# A nanobody against alkylmercury lyase, one round at a time

A single arginine stands out on the patch of alkylmercury lyase that concerns us. It is the only positively charged side chain in a mostly helical site, surrounded by acidic, polar and hydrophobic neighbors. Our target is the enzyme from Dactylosporangium, or possibly one domain of it, and our binder is a 115-residue nanobody. Every structure and binding effect described here is computed, and none is measured.

Target sequence: MGARFAVELLLVRHCPNADAARRLLTESLDALGLDVAVVERVGEFPSPTIVVAGRDVVTGDVPASGVTACRLDLPTRSQIELALQSAMQSGNVDTAAPSCGVNAPTGTQ

Starting nanobody: QVQLVESGGGLVQAGGSLRLSCAASGFTVGDNLMAWYRQAPGKEREWVAAIFSLTGFTKYADSVKGRFTISRDNAKNTVYLQMNSLKPEDTAVYYCYVLYGRPYWGQGTQVTVSA

Predicted starting complex, target first:
Amino acid sequence: MGARFAVELLLVRHCPNADAARRLLTESLDALGLDVAVVERVGEFPSPTIVVAGRDVVTGDVPASGVTACRLDLPTRSQIELALQSAMQSGNVDTAAPSCGVNAPTGTQ
Amino acid sequence: QVQLVESGGGLVQAGGSLRLSCAASGFTVGDNLMAWYRQAPGKEREWVAAIFSLTGFTKYADSVKGRFTISRDNAKNTVYLQMNSLKPEDTAVYYCYVLYGRPYWGQGTQVTVSA
Repeated sequence: MGARFAVELLLVRHCPNADAARRLLTESLDALGLDVAVVERVGEFPSPTIVVAGRDVVTGDVPASGVTACRLDLPTRSQIELALQSAMQSGNVDTAAPSCGVNAPTGTQ
Repeated sequence: QVQLVESGGGLVQAGGSLRLSCAASGFTVGDNLMAWYRQAPGKEREWVAAIFSLTGFTKYADSVKGRFTISRDNAKNTVYLQMNSLKPEDTAVYYCYVLYGRPYWGQGTQVTVSA
């Protein structure tokens, strides 16, 4: 794996802000030289939600699910940048699963 | 109107140094994500370094880490790339970049490193 953290884009079907969020996210990743695949998920989410290392870039919390809504608090470039910076800096700290004897660690640094 | 004007390229022997400048207008350098890319003949453009907007955190491609330094001078609205310990494989056209609503590119400045 190239990146030490996951990046996700959570959407509802026919979300009017999906393309703008996707473009902003991918352009931010490119500009930072991050070779990470964005996993898009369409389902019951506040839309659009950008998730970096398991956290919604807008709220800082675990992303909500089970709600189908267009959110008003749209992700901004600064929120994406700060979330990516934080995830990269946390990658310098070992985040491997806390289990002894696992095979090849997944998500280890 | 957004403009990026690179300068400071040239011919230098391996082991030498160059400092590239990117003079920006139409936006504030310190408020925007800025980067340097390069493109060698016959190759795809590659990311070299970036400086984060408000924090000023910097990130480098592995191939240049420890040799190149990106910086900015907000008073001059200018981004720099200090290139030390240059190698022939650093030969390329270097482009300044800003993400200001959308990507903008400078015209490029040629860097040639001779053995």

Residues are numbered sequentially along each chain, with no antibody numbering scheme. The nanobody approaches with its three loops, CDR1, CDR2 and CDR3, and part of its framework. Each round makes one or two swaps in the parent, the best design so far, and is judged against it.

## Round 1: Position 100

What happens with aspartate in place of Tyr100, in the binder's CDR3? Predicted binding is stronger, and this design becomes the parent.

Neither side chain holds a steady contact with the target. The only gain is elsewhere, as the binder's Leu54 settles against the target's Ser78. A negative charge might suit a loop near the target's Arg77, but the contacts do not explain the result.

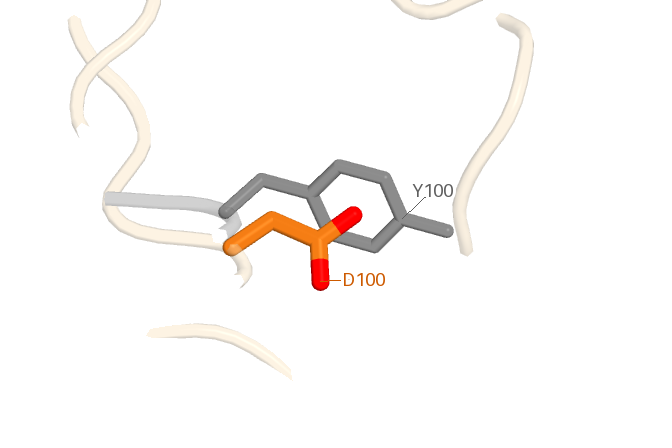
Aspartate in place of Tyr100, with the old side chain gray and the new one orange; target residues, blue in these close-ups, are too distant to appear here. These views use one predicted model apiece and draw its polar contacts as dashes; the discussion ignores those that don't recur across predictions.

## Round 2: Positions 33 and 52

How does the binder fare with isoleucine in place of both Leu33, in CDR1, and Phe52, in CDR2? The modelled interface improves, and both swaps are carried forward.

Ile33 touches the same target residues as the leucine did: Ala31, Leu32 and Glu81. The smaller Ile52 keeps the target's Leu32 and Gln85 but gives up Glu81 and Met88. Around them, the binder's Phe57 picks up Met88, Leu99 reaches Ala31, and Asp100 forms a salt bridge with Arg77. Meanwhile the binder's Ser53 loses its hydrogen bonding to Glu81, and Leu54 leaves Ser78.

Compact hydrophobic side chains may let the loops seat better, though we cannot credit either swap alone.

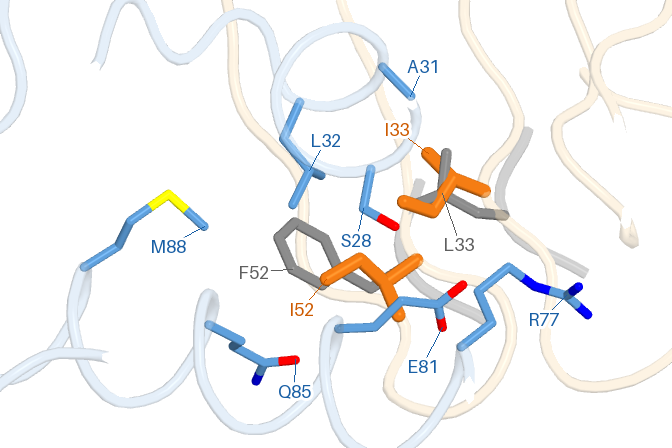
Isoleucine in place of Leu33 and Phe52, with target residues including Ala31, Leu32, Glu81, Gln85 and Met88.

## Round 3: Positions 99 and 100

What about isoleucine in place of Leu99 together with tyrosine in place of Asp100, both in CDR3? The pair is computed to be unfavorable, so the parent stays.

Leu99 lies against the target's Glu27, Ala31 and Arg77, whereas isoleucine, which branches closer to the backbone, reaches only Glu27. Tyr100 loses the salt bridge and finds no lasting partner. The binder's Asn32 gains a hydrogen bond to Arg77, apparently too little compensation. Either swap could be responsible.

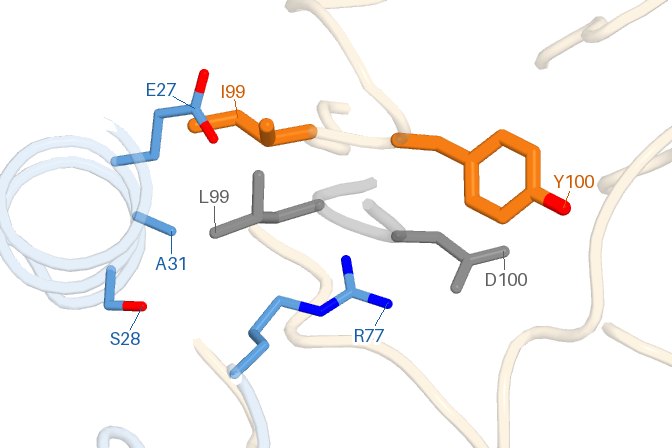
Isoleucine in place of Leu99 and tyrosine in place of Asp100, with the target's Glu27, Ser28, Ala31 and Arg77.

## Round 4: Position 103

Further along CDR3, what does leucine in place of Pro103 do? Predicted binding is weaker, and the swap is dropped.

Proline rests on the target's Glu27, which leucine only grazes. The binder's framework does gain a hydrogen bond from Tyr37 and a salt bridge from Arg45, both to the target's Asp30. New polar contacts, then, do not guarantee a better design.

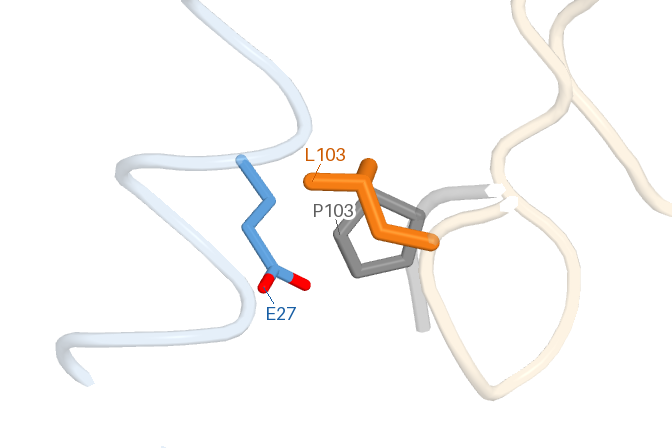
Leucine in place of Pro103 near the target's Glu27, with the old binder overlaid on the new pose.

## Round 5: Position 57

What follows from glutamate in place of Phe57, in CDR2? The modelled interface deteriorates sharply, and we keep the parent.

The phenyl ring lies across the target's Gln85, Met88 and Gln89. With glutamate, the nanobody has no reliably predicted placement, so there are no new contacts to read. Plausibly a flexible, charged side chain cannot replace a broad nonpolar face on this helix.

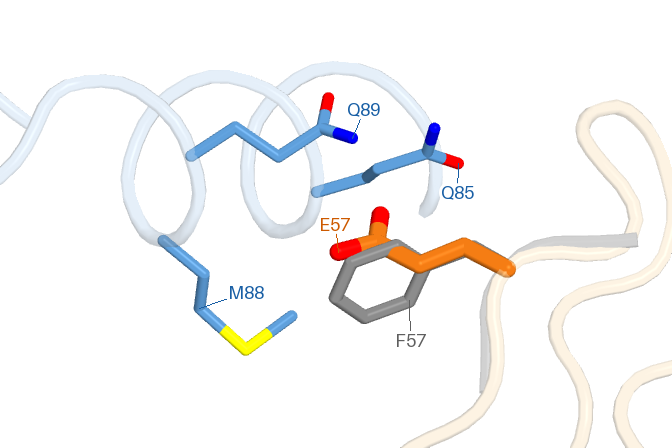
Glutamate in place of Phe57, overlaid on the parent's pose, with the target's Gln85, Met88 and Gln89.

## Round 6: Position 103

And glycine in place of the binder's Pro103? Predicted binding is essentially unchanged, and the parent is retained.

Glycine has no steady hold on the target's Glu27, and the binder's Leu99 slips off Ala31. Neither proline's contact nor its rigidity therefore seems essential. Leucine's trouble in round 4 may lie in its bulk.

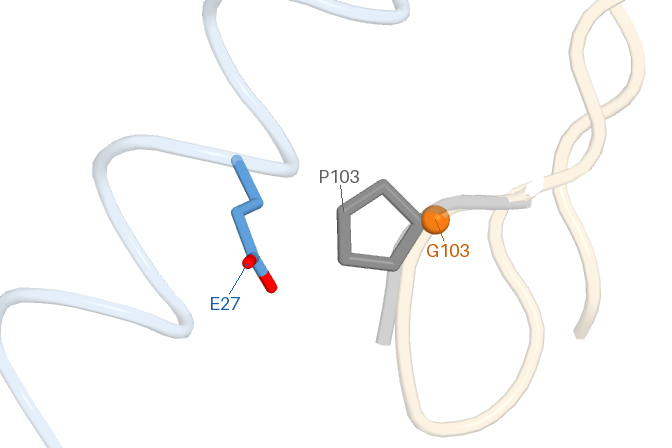
Glycine in place of Pro103, with the target's Glu27.

## Round 7: Position 100

What does tyrosine in place of the binder's Asp100 do on its own? This design is inferior by the score and is set aside.

The salt bridge to the target's Arg77 disappears, and Leu99 loses the target's Ala31. Hydrogen bonds from the binder's Asn32 to Arg77 and Ser53 to Glu81 do not make up the difference. This agrees with round 1 in favoring aspartate. It also shows that tyrosine alone could account for round 3, leaving the effect of Ile99 unresolved.

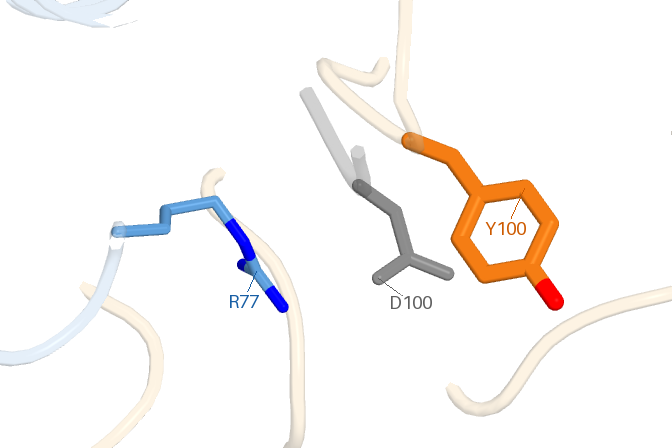
Tyrosine in place of Asp100, with the target's Arg77.

## Round 8: Position 57

Where does leucine in place of the binder's Phe57 lead? Predicted binding is much weaker, so phenylalanine stays.

The ring's packing on the target's Gln85, Met88 and Gln89 gives way to a complex too uncertain to interpret. Leucine is hydrophobic and uncharged, so charge cannot be the whole story at this position. The size and flatness of the ring probably matter.

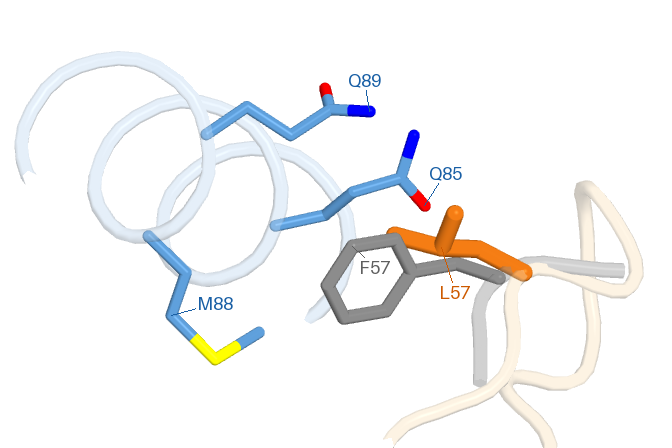
Leucine in place of Phe57, with the target's Gln85, Met88 and Gln89.

## Round 9: Position 33

How does CDR1 respond to proline in place of Ile33? The swap is computed to be highly unfavorable and is discarded.

Isoleucine sits against the target's Ala31, Leu32 and Glu81, while the proline variant yields no trustworthy pose. Proline has less reach, restricts the backbone and lacks an amide hydrogen. Any of these could disturb a position where both leucine and isoleucine fit.

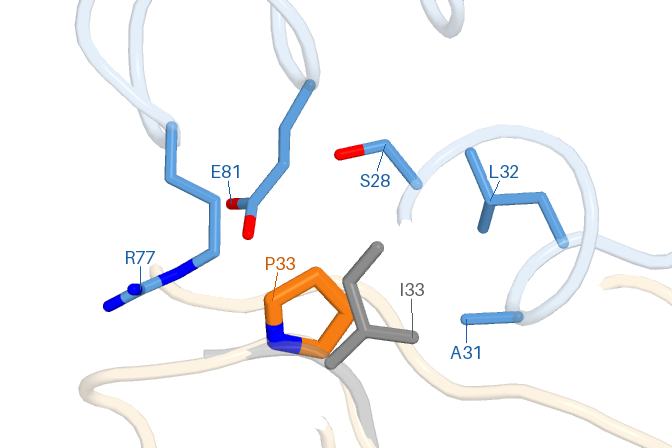
Proline in place of Ile33, overlaid on the parent's pose, with target residues including Ala31, Leu32 and Glu81.

## Round 10: Position 101

What comes of aspartate in place of Gly101, in CDR3? The result is superior by the score and becomes the new parent.

Glycine brushes the target's Glu27 and Arg77, and aspartate brushes only Arg77. The binder's Asp100 trades its salt bridge with that arginine for a backbone hydrogen bond, while the binder's Asp31 loses its own backbone bond to it. More negative charge near Arg77 may help at a distance, but the contacts offer no clear explanation.

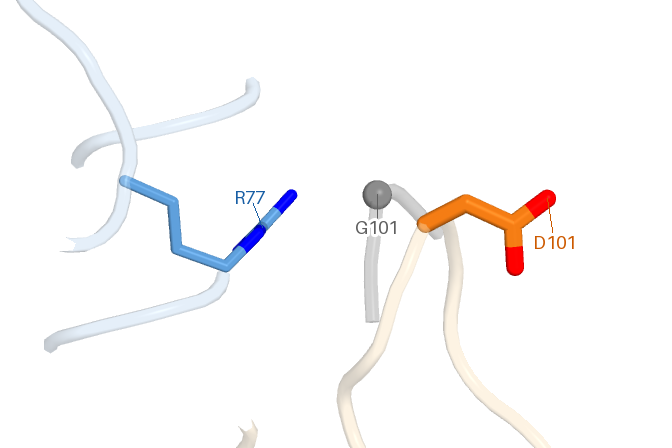
Aspartate in place of Gly101, with the target's Arg77.

## Round 11: Positions 30 and 103

What do we get from serine in place of Gly30, in CDR1, plus leucine in place of Pro103, in CDR3? The modelled interface deteriorates, and neither swap is kept.

Binder position 30 has no stable contact either way, and Leu103 lies against the target's Glu27 as proline does. The nanobody shifts, however. Its Asp31 leaves the target's Ser78 and regains the backbone bond to Arg77, and its Leu99 picks up Ser28. This round cannot separate the two swaps.

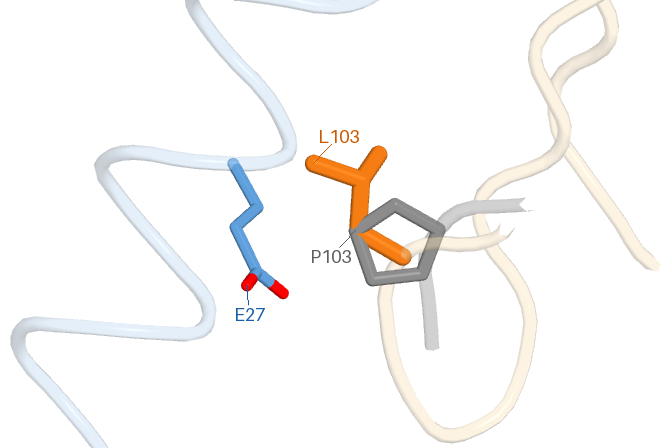
Leucine in place of Pro103, with the target's Glu27.

## Round 12: Position 97

What is the effect of arginine in place of Tyr97, at the base of CDR3? Predicted binding is far weaker, and the parent stands.

Tyrosine packs against the target's small Ala31. Arginine might be expected to pair with the target's Asp30, yet it only skims that residue and Ala31. The pose moves, and the binder's Asp31 loses Ser78. A ring probably covers the alanine better than a long, charged chain can.

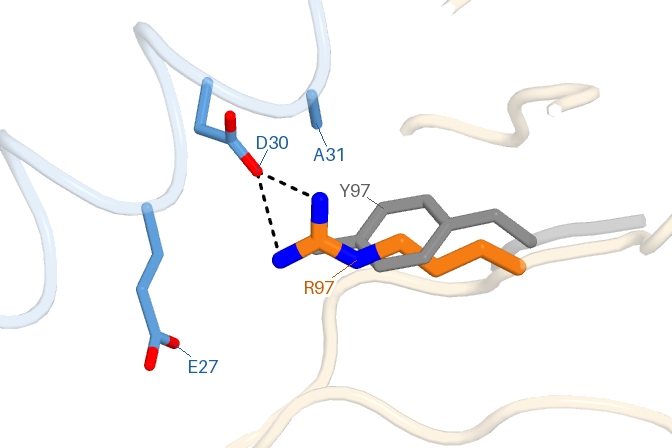
Arginine in place of Tyr97, with the target's Glu27, Asp30 and Ala31.

## Round 13: Position 103

How does the present parent take leucine in place of Pro103 alone? The swap is computed to be unfavorable and is not adopted.

Leucine makes only glancing contact with the target's Glu27. The nanobody shifts with the same changes at its Asp31 and Leu99 as in round 11, so serine is not needed to produce them. Notice that the salt bridge from the binder's Asp100 to Arg77 returns without rescuing the design.

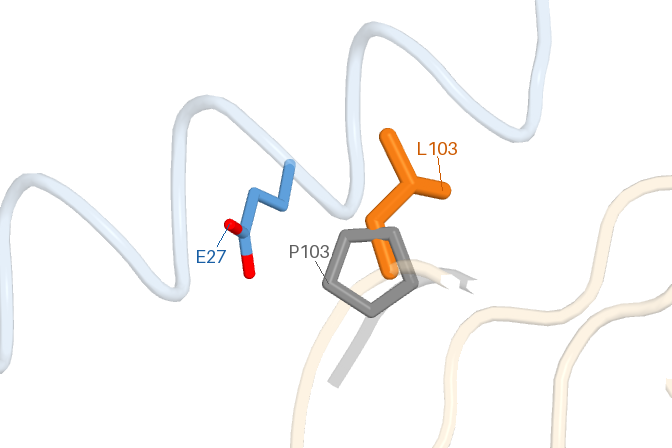
Leucine in place of Pro103, shown beside the target's Glu27.

## Round 14: Position 57

With Asp101 in the binder, what does glutamate in place of Phe57 do? The design is far inferior by the score, leaving the parent as it is.

This time we can read a pose. Glutamate hydrogen-bonds to the target's Gln85 and Gln89 but leaves Met88 untouched. As the nanobody moves, its Asp31 loses Ser78, and its Lys59 loses a hydrogen bond to the backbone of the target's Gly33. The glutamines apparently serve better as a surface for a ring than as partners for a carboxylate.

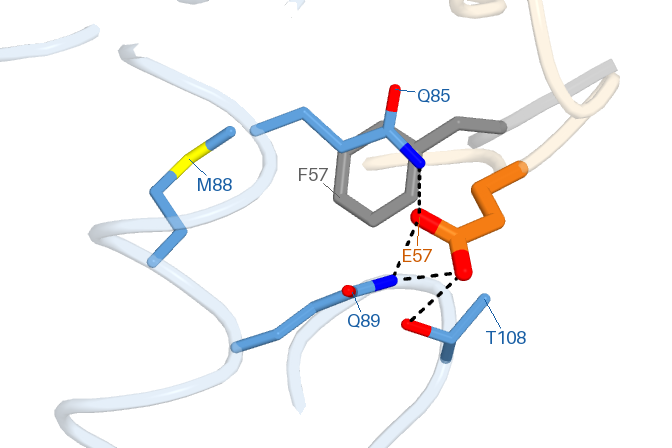
Glutamate in place of Phe57, with target residues including Gln85, Met88 and Gln89.

## Round 15: Position 55

What about aspartate in place of Thr55, in CDR2? The modelled interface deteriorates badly, so threonine remains.

Threonine both hydrogen-bonds to the target's Gln85 and packs against it. With aspartate, no dependable binding pose emerges. Aspartate lacks threonine's hydroxyl and methyl groups and brings a charge toward a helix that already carries the target's Glu81, any of which could be the cause.

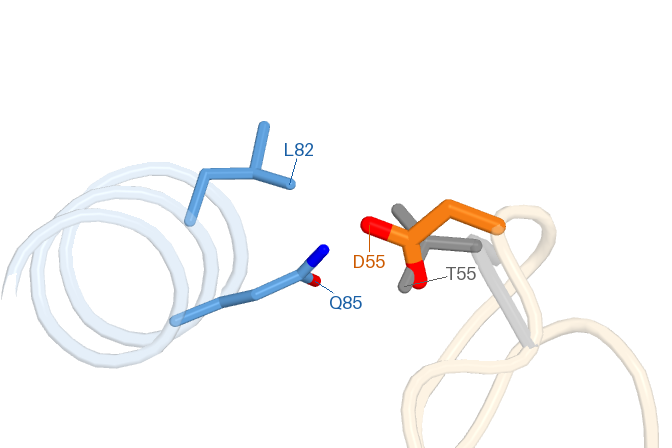
Aspartate in place of Thr55, overlaid on the parent's pose, with the target's Leu82 and Gln85.

## Round 16: Position 57

And leucine in place of Phe57 on this same parent? Predicted binding is much weaker, and the swap is rejected.

Leucine touches the target's Gln85 and Gln89 but misses Met88. The pose shifts, and the binder's Asp31 comes off Ser78. Both replacements at position 57 thus lose the methionine, which suggests that spanning all three target residues is the ring's contribution.

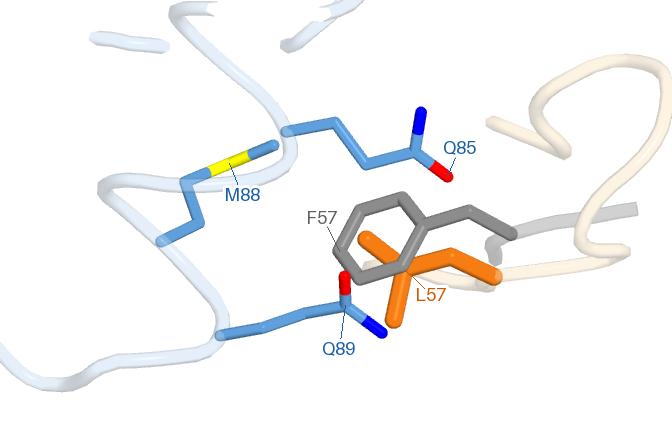
Leucine in place of Phe57, beside the target's Gln85, Met88 and Gln89.

## What does this target want from a binder?

The best design is the one from round 10, which differs from the start by Ile33, Ile52, Asp100 and Asp101. Its predicted binding is far stronger than the starting nanobody's, and its interface is modelled with confidence.

Final nanobody: QVQLVESGGGLVQAGGSLRLSCAASGFTVGDNIMAWYRQAPGKEREWVAAIISLTGFTKYADSVKGRFTISRDNAKNTVYLQMNSLKPEDTAVYYCYVLDDRPYWGQGTQVTVSA

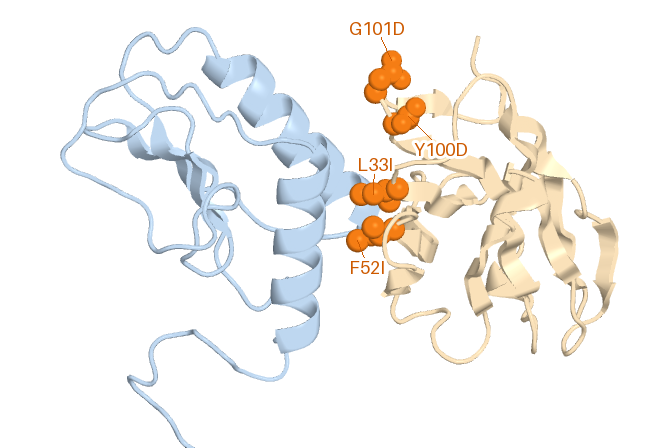
The whole final complex, with the target pale blue, the binder pale orange and the side chains that differ from the start as orange spheres.

The predictions favor hydrophobic cover for the target's Ala31 and Leu32. The binder supplies it with Ile33 and Ile52, tested only as a pair, along with Trp47, Ala50, Tyr97 and Leu99. The binder's Tyr37, Trp47 and Lys59 also hydrogen-bond to the target backbone from Asp30 to Gly33, although those positions are never varied.

Along the target's Gln85, Met88 and Gln89, the predictions favor an aromatic ring at binder position 57 and threonine at 55. Near the target's Arg77, they favor aspartates at binder positions 100 and 101, even though the best design has no salt bridge to that arginine. Binder position 103 accepts proline or glycine.

They argue against glutamate or leucine at binder position 57, aspartate at 55, proline at 33 and arginine at 97, and less severely against leucine at 103 and tyrosine at 100. In these models, charge is welcome on the loop beside the arginine and costly where it replaces a side chain that packs against the target.